# Designing a nanobody against a UPF0033 protein

The target is a UPF0033 domain-containing protein from Bacillota, possibly just one domain of it. Its site spans helix, strand and loop surfaces and is rich in arginine.

Target sequence: MATYTLNVYGEMCPAPLLKAEAKLRSMQPGDLLIMESDHSCTVRLLREHLRKLPCRFRVEEVADGIWQFRIERL

Starting nanobody: EVQLVESGGGLVQPGGSLTLSCAASGFTLSDNVAAWYRQAPGKKRELVAGISVEGDSSYMDSVKGRFTISRDNAKNSVYLQMNSLRAEDTAVYYCAADEGYDNKGPYWGQGTLVTVSS

Here is the predicted structure of the unmutated complex.
Amino acid sequence: MATYTLNVYGEMCPAPLLKAEAKLRSMQPGDLLIMESDHSCTVRLLREHLRKLPCRFRVEEVADGIWQFRIERL
Amino acid sequence: EVQLVESGGGLVQPGGSLTLSCAASGFTLSDNVAAWYRQAPGKKRELVAGISVEGDSSYMDSVKGRFTISRDNAKNSVYLQMNSLRAEDTAVYYCAADEGYDNKGPYWGQGTLVTVSS
């Protein structure tokens, strides 16, 4: 199991989603992706699209206006 | 009351087959990503297979071609077909379900023991 990070600060939708999908595709099942964003649209977009992929995830506001996704590739 | 209940574990010889079942109650499993994990004694729990809401499946490398995950939404259940079993597949197998929308879950079963012995 490996852990990767992806910071998408300042990036607007849909770029964070495209980056997350590309990274997850390159990972092995059981690997973890930690992604952080400062745009609330990214939270709504990722929640809607990640549920369609074979992954499990959690999202948490870790600071004011900063959201962290912890995504396990399945 | 929310439950996942695994069944189908047992003792099998190397090369044999087992089908694990995971039945959900108290929630709709078809709205969830589901996965099978396993934990051998003294080892960390590891992902075995996953299946998305839309039915796309994925597998760890060591089980590809031998295991098949599937779901039956009418029975509110997920299955793991295990073929060509090996001694290293011996573990307690756990079913998990996760919605991902509002940080509920994951929901876990209590596990079913699979022993592959020669």
């Amino acid at each position: 199991m490996a852990t990767y990070t992806l910071n998408v600060y300042g990036e607007m939708c849909p770029a964070p989603l495209l980056k997350a999908e590309a990274k997850l595709r390159s990972m092995q099942p059981g690997d973890l992706l930690i992604m952080e964003s400062d745009h609330s649209c990214t939270v709504r977009l990722l929640r809607e699209h990640l549920r369609k992929l074979p992954c499990r995830f959690r999202v948490e506001e870790v600071a004011d206006g900063i959201w962290q996704f912890r995504i396990e590739r399945l | 009351e929310v439950q996942l209940v695994e069944s189908g574990g047992g003792l099998v010889q190397p090369g044999g087959s087992l089908t694990l079942s995971c039945a959900a109650s108290g929630f709709t499993l078809s709205d969830n990503v589901a996965a099978w994990y396993r934990q051998a004694p003294g080892k960390k729990r590891e992902l075995v297979a996953g299946i998305s809401v839309e039915g796309d499946s994925s597998y760890m490398d060591s089980v590809k071609g031998r295991f098949t995950i599937s779901r039956d939404n009418a029975k509110n259940s997920v299955y793991l077909q295990m073929n060509s079993l090996r001694a290293e597949d011996t573990a307690v197998y756990y079913c998990a379900a996760d919605e991902g929308y509002d940080n509920k879950g994951p929901y876990w079963g209590q596990g079913t023991l699979v022993t592959v012995s020669s």

All structures and binding outcomes here are computed, not measured. Numbering runs sequentially along each chain rather than by an antibody scheme. Residues belong to the nanobody unless marked as the target's, and each round is compared with the working design, the best so far.

## Round 1

Q: S52 rests against target P54, and G100 grazes target R47, F57 and R58. Do S52I and G100Y strengthen or weaken the predicted complex?

A: They do neither, and are not kept. I52 still meets target P54, while Y100 lies against target R51 and F57. Losses elsewhere, including D98's salt bridge to target R58, may offset the added packing.

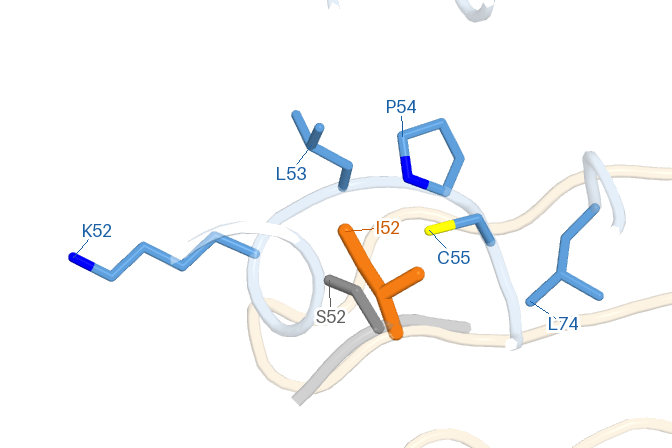
S52I near target K52, P54 and L74, with the old side chain gray, the new one orange and target residues blue. These views use one predicted model apiece and draw its polar contacts as dashes; only those that persist from model to model count as bonds in the text.

## Round 2

Q: S58 hydrogen-bonds to the backbone of target L74, and N103 to that of target V59 while touching target R58. What consequence do S58R and N103D have for binding?

A: Predicted binding weakens, with no reliable placement of the nanobody. Nearby target R73 might repel the new arginine, though either swap could be responsible.

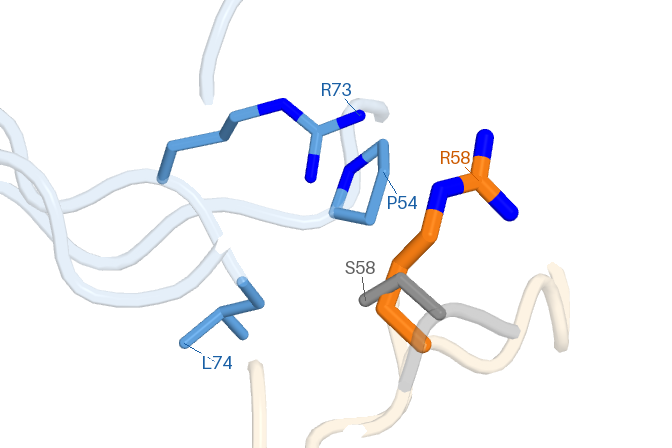
S58R near target P54, R73 and L74.

## Round 3

Q: D31 brushes target R51, and G100 skims target R47, F57 and R58. True or false: the D31G, G100Y variant binds less tightly than the working design.

A: False; modelled binding is roughly equal, so the starting design stays. G31 makes no lasting contact, and Y100 leans on target R51, suggesting that tyrosine fits here but adds little.

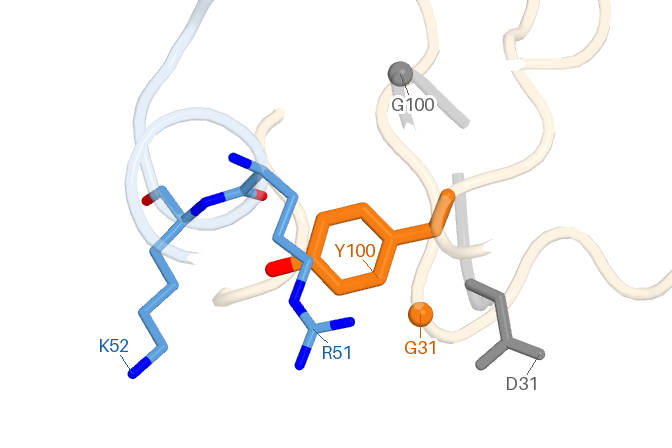
G100Y and D31G near target R51 and K52, with the old nanobody overlaid on the new pose.

## Round 4

Q: S52 touches target P54, and D56 grazes target K52 and P54. Do S52F and D56W strengthen or weaken the complex?

A: They are predicted to weaken it. The arrangement is uncertain, but two large aromatic side chains may crowd this part of CDR2.

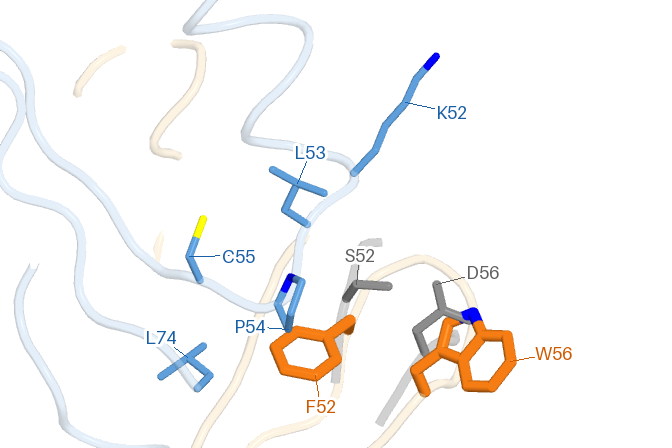
S52F and D56W near target K52, L53 and P54.

## Round 5

Q: K104 brushes target R58, to which G105's backbone hydrogen-bonds. What do K104Y and G105Y do to binding?

A: Computed binding becomes weaker, and no dependable structure emerges. Adjacent tyrosines might distort this end of CDR3.

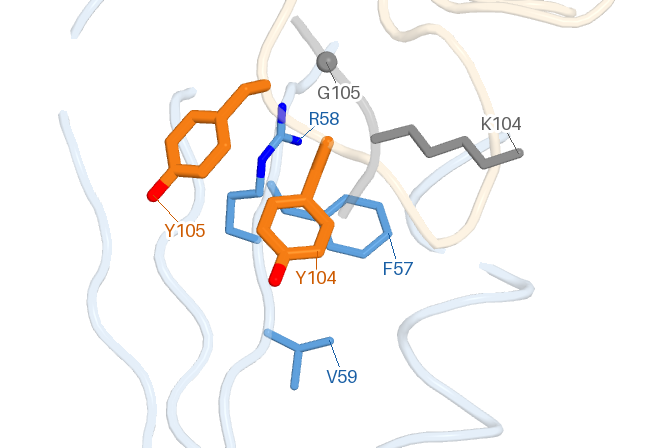
K104Y and G105Y overlaid on the earlier pose, near target F57, R58 and V59.

## Round 6

Q: A35 has no stable contact, and V53 just reaches target R51. True or false: A35M with V53W loosens binding.

A: True, the variant is expected to bind less tightly. Both swaps add bulk that may not fit, but the modelled complex is too uncertain to locate a clash.

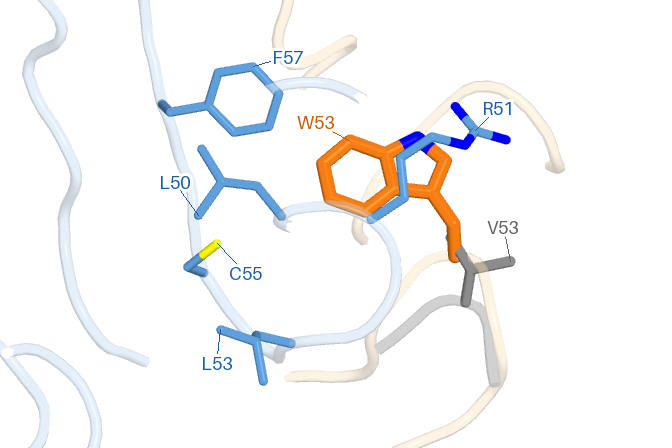
V53W near target L50, R51 and F57.

## Round 7

Q: G50 lightly touches target L74, as G100 does target R47, F57 and R58. Do G50Y and G100W strengthen or weaken the complex?

A: They weaken the predicted complex, leaving its geometry unresolved. Position 100 tolerates tyrosine, so suspicion leans toward G50Y, although tryptophan is larger still.

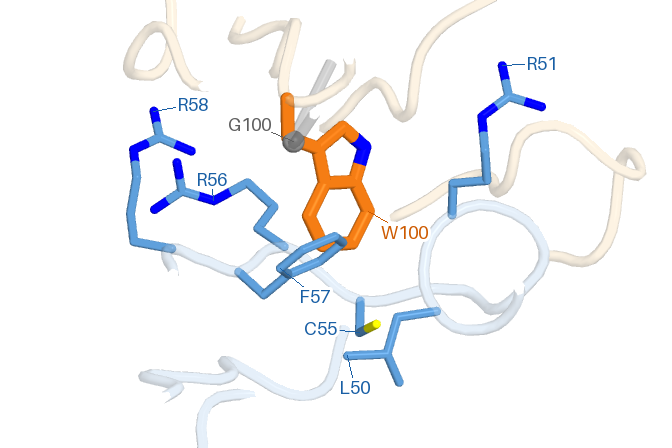
G100W overlaid on the earlier pose, near target R51, F57 and R58.

## Round 8

Q: S52 sits against target P54, and Y59 grazes target P29. How do S52R and Y59D affect binding?

A: Predicted binding weakens, with no trustworthy contacts to inspect. Arginine near target K52 could be repelled, or losing the tyrosine could unsettle CDR2.

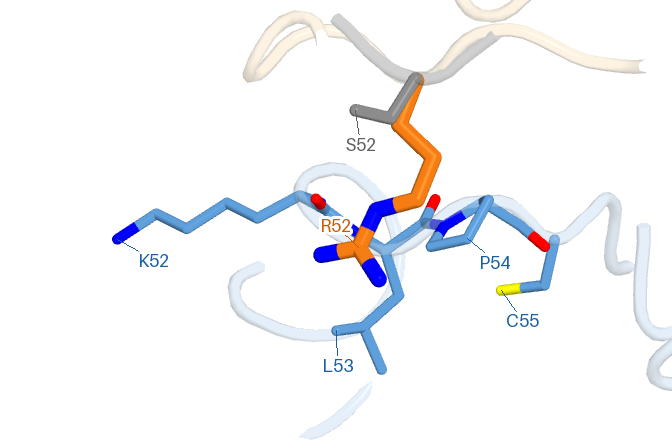
S52R overlaid on the earlier pose, near target K52 and P54.

## Round 9

Q: S58 hydrogen-bonds to target L74's backbone, and G105's backbone to target R58. True or false: the S58R, G105R variant binds less tightly.

A: True, by prediction, and the nanobody finds no clear seat. Two more positive charges probably suit this arginine-rich surface poorly.

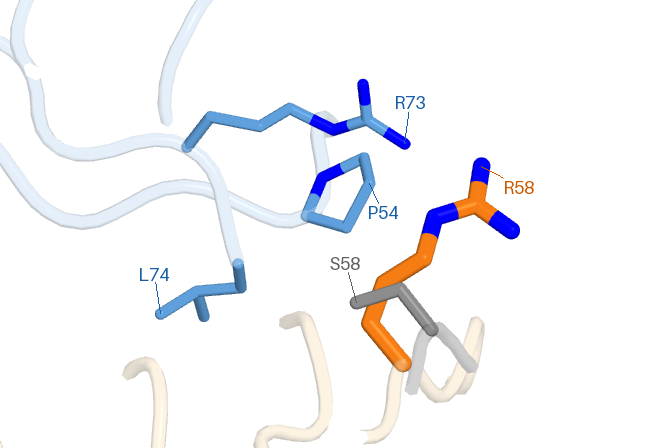
S58R beside target P54, R73 and L74.

## Round 10

Q: V53 brushes target R51, and S58 bonds to target L74's backbone. Do V53Y and S58M strengthen or weaken the complex?

A: They weaken it in the prediction, and its arrangement is unclear. Methionine lacks serine's hydroxyl, and tyrosine may be too bulky. The starting nanobody remains the working design.

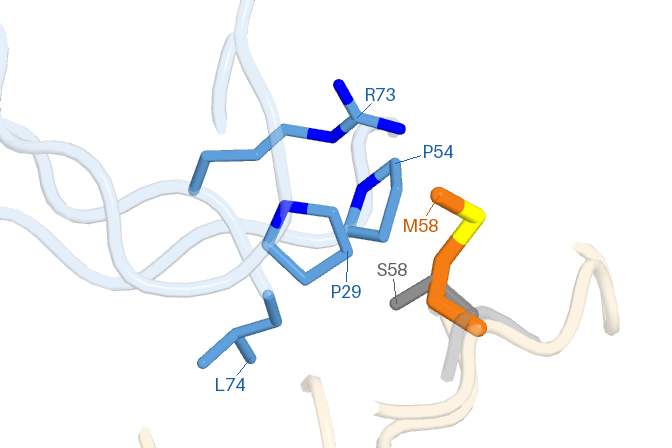
S58M near target P29, P54, R73 and L74.

## Round 11

Q: N32 has no lasting contact, and D56 only skims target K52 and P54. What consequence do N32Y and D56E have for binding?

A: Predicted binding becomes far stronger, and both swaps are kept. E56 forms a salt bridge with target R25 and rests on target P54, probably because glutamate reaches one carbon farther. Elsewhere, S52 gains a hydrogen bond to target K52's backbone, S58 gains one to target R73, and E99 pairs with target R51. Y32 makes no stable contact, but could help indirectly.

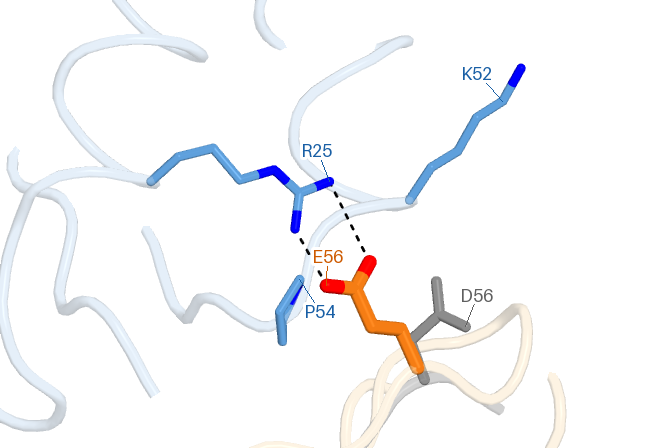
D56E near target R25, K52 and P54.

## Round 12

Q: K104 grazes target R58, and G105's backbone hydrogen-bonds to it. True or false: the K104V, G105N variant binds less tightly than the working design.

A: True, modelled binding is weaker. Both new residues merely brush target R58, N103 stops packing there, and E99's bridge to target R51 disappears. CDR3 may have shifted without finding replacement contacts.

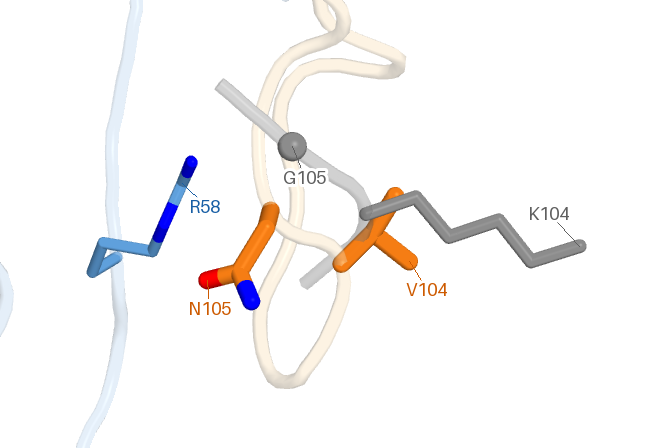
G105N and K104V near target R58.

## Round 13

Q: G100 skims target F57 and R58. Y101 lies against target R47, E48 and R51, its backbone hydrogen-bonding to the first. Do G100I and Y101D strengthen or weaken the complex?

A: They weaken the computed complex. I100 meets target R51, but D101 hardly reaches target R47, and both E99's salt bridge and G105's backbone bond vanish. The new packing apparently cannot cover these losses.

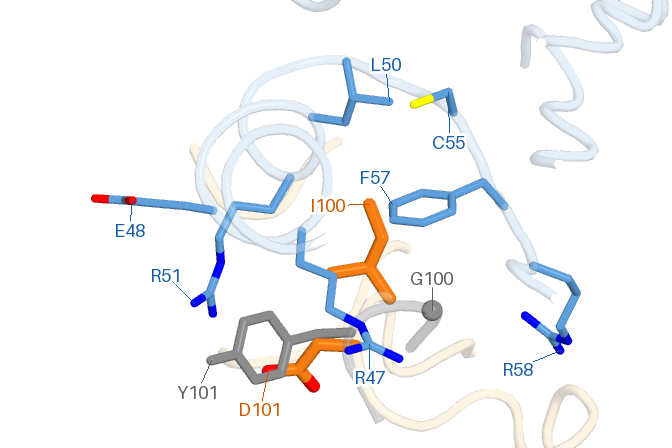
Y101D and G100I near target R47, E48 and R51.

## Round 14

Q: D98 forms salt bridges with target R56 and R58, and G105's backbone bonds to the latter. What do D98T and G105D do to binding?

A: It is predicted to weaken. T98 still touches target R56 but cannot form salt bridges, and D105 finds no steady partner. Y37 also loses its hydrogen bonds to target R56 and E72. An acid at 105 seems no substitute for one at 98.

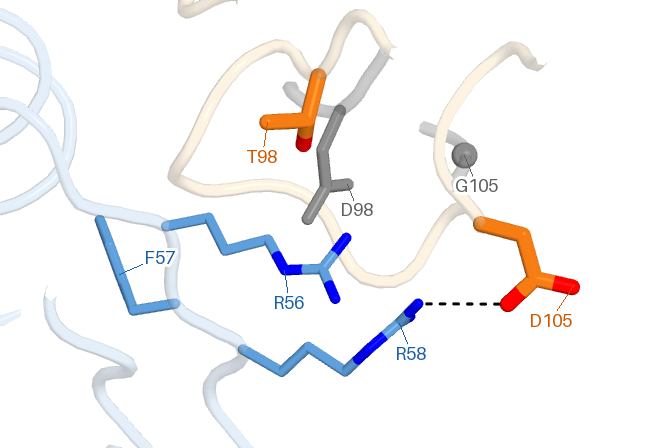
D98T and G105D near target R56, F57 and R58.

## Round 15

Q: Y101 contacts target R47, E48 and R51, while K104 brushes target R58. True or false: the Y101D, K104R variant binds less tightly.

A: False; it is predicted to bind more tightly and becomes the working design. D101 only grazes target R47 and R104 has no stable contact, but D102 gains a salt bridge to target R58 and P106 settles against that arginine. The benefit may come from loop rearrangement. Y101D also appears in round 13, so the accompanying swap evidently matters.

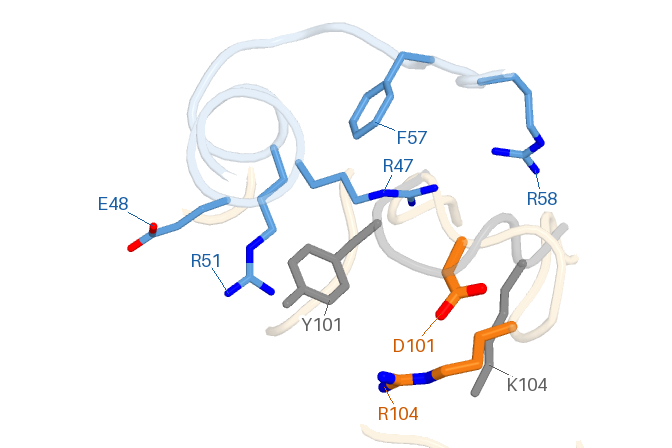
Y101D and K104R near target R47, R51 and R58.

## Round 16

Q: V33 and V53 now press against target R51. V53 also shares a backbone hydrogen bond with it and touches target K52. Do V33N and V53T strengthen or weaken the complex?

A: They greatly weaken the predicted complex. N33 hydrogen-bonds to the backbones of target L50, R51, L53 and C55, and T53 still bonds to target R51. However, D98 loses its bridge to target R58, and D31 and G100 lose backbone bonds. Burying polar groups may cost more in shed water than the new bonds repay.

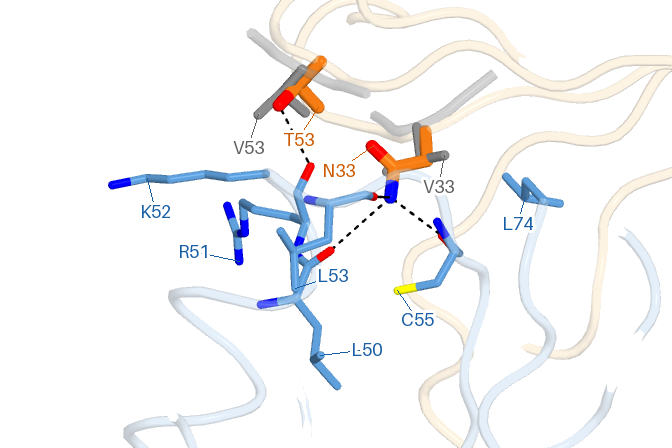
V33N and V53T near target L50, R51, K52, L53 and C55.

## Round 17

Q: E99 grazes target F57, and G105 now only brushes target R58. What consequence do E99D and G105Q have for binding?

A: Computed binding becomes stronger, and both swaps are kept. Their own contacts remain faint and do not explain the gain. D102, however, trades target R58 for a salt bridge with target R47 and bonds to target V59's backbone, suggesting a better-seated loop.

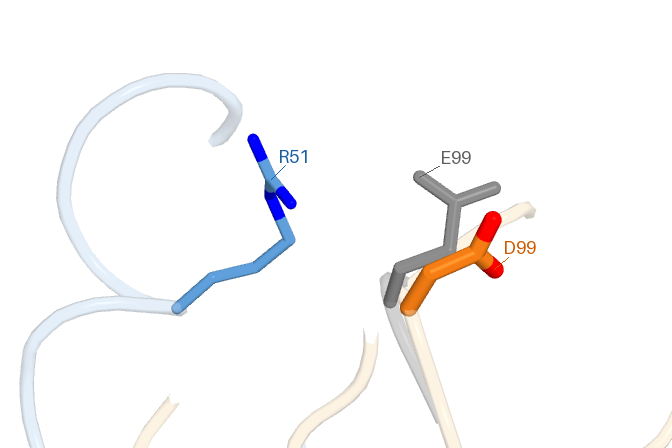
E99D near target R51.

## What this target wants

The best design carries N32Y, D56E, E99D, Y101D, K104R and G105Q. Its predicted binding is far stronger than the starting nanobody's, and its interface is modelled with confidence.

Final sequence: EVQLVESGGGLVQPGGSLTLSCAASGFTLSDYVAAWYRQAPGKKRELVAGISVEGESSYMDSVKGRFTISRDNAKNSVYLQMNSLRAEDTAVYYCAADDGDDNRQPYWGQGTLVTVSS

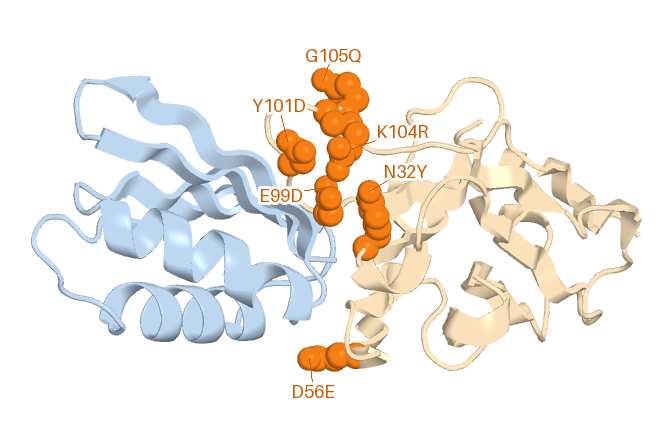
The final complex, with the target pale blue, the nanobody pale orange and the changed side chains as orange spheres.

The predictions favor acids placed within reach of target arginines: E56 for target R25, D98 for target R56 and R58, and D102 for target R47. Around them, the small serines S52 and S58 hydrogen-bond to the target's backbone, and Y37 bonds to target R56 and E72. Nonpolar packing comes from V33 and V53 against target R51, and from A35, L47 and M60 around target P29 and L74.

They disfavor making both valines polar, and swap pairs that remove D98's charge, put aromatics at 53 or add arginine to CDR2. Because swaps come in pairs, individual effects remain inferences. Positions 99, 101, 104 and 105 follow no simple side-chain rule, and seem to matter mainly through how CDR3 presents D102 to the target.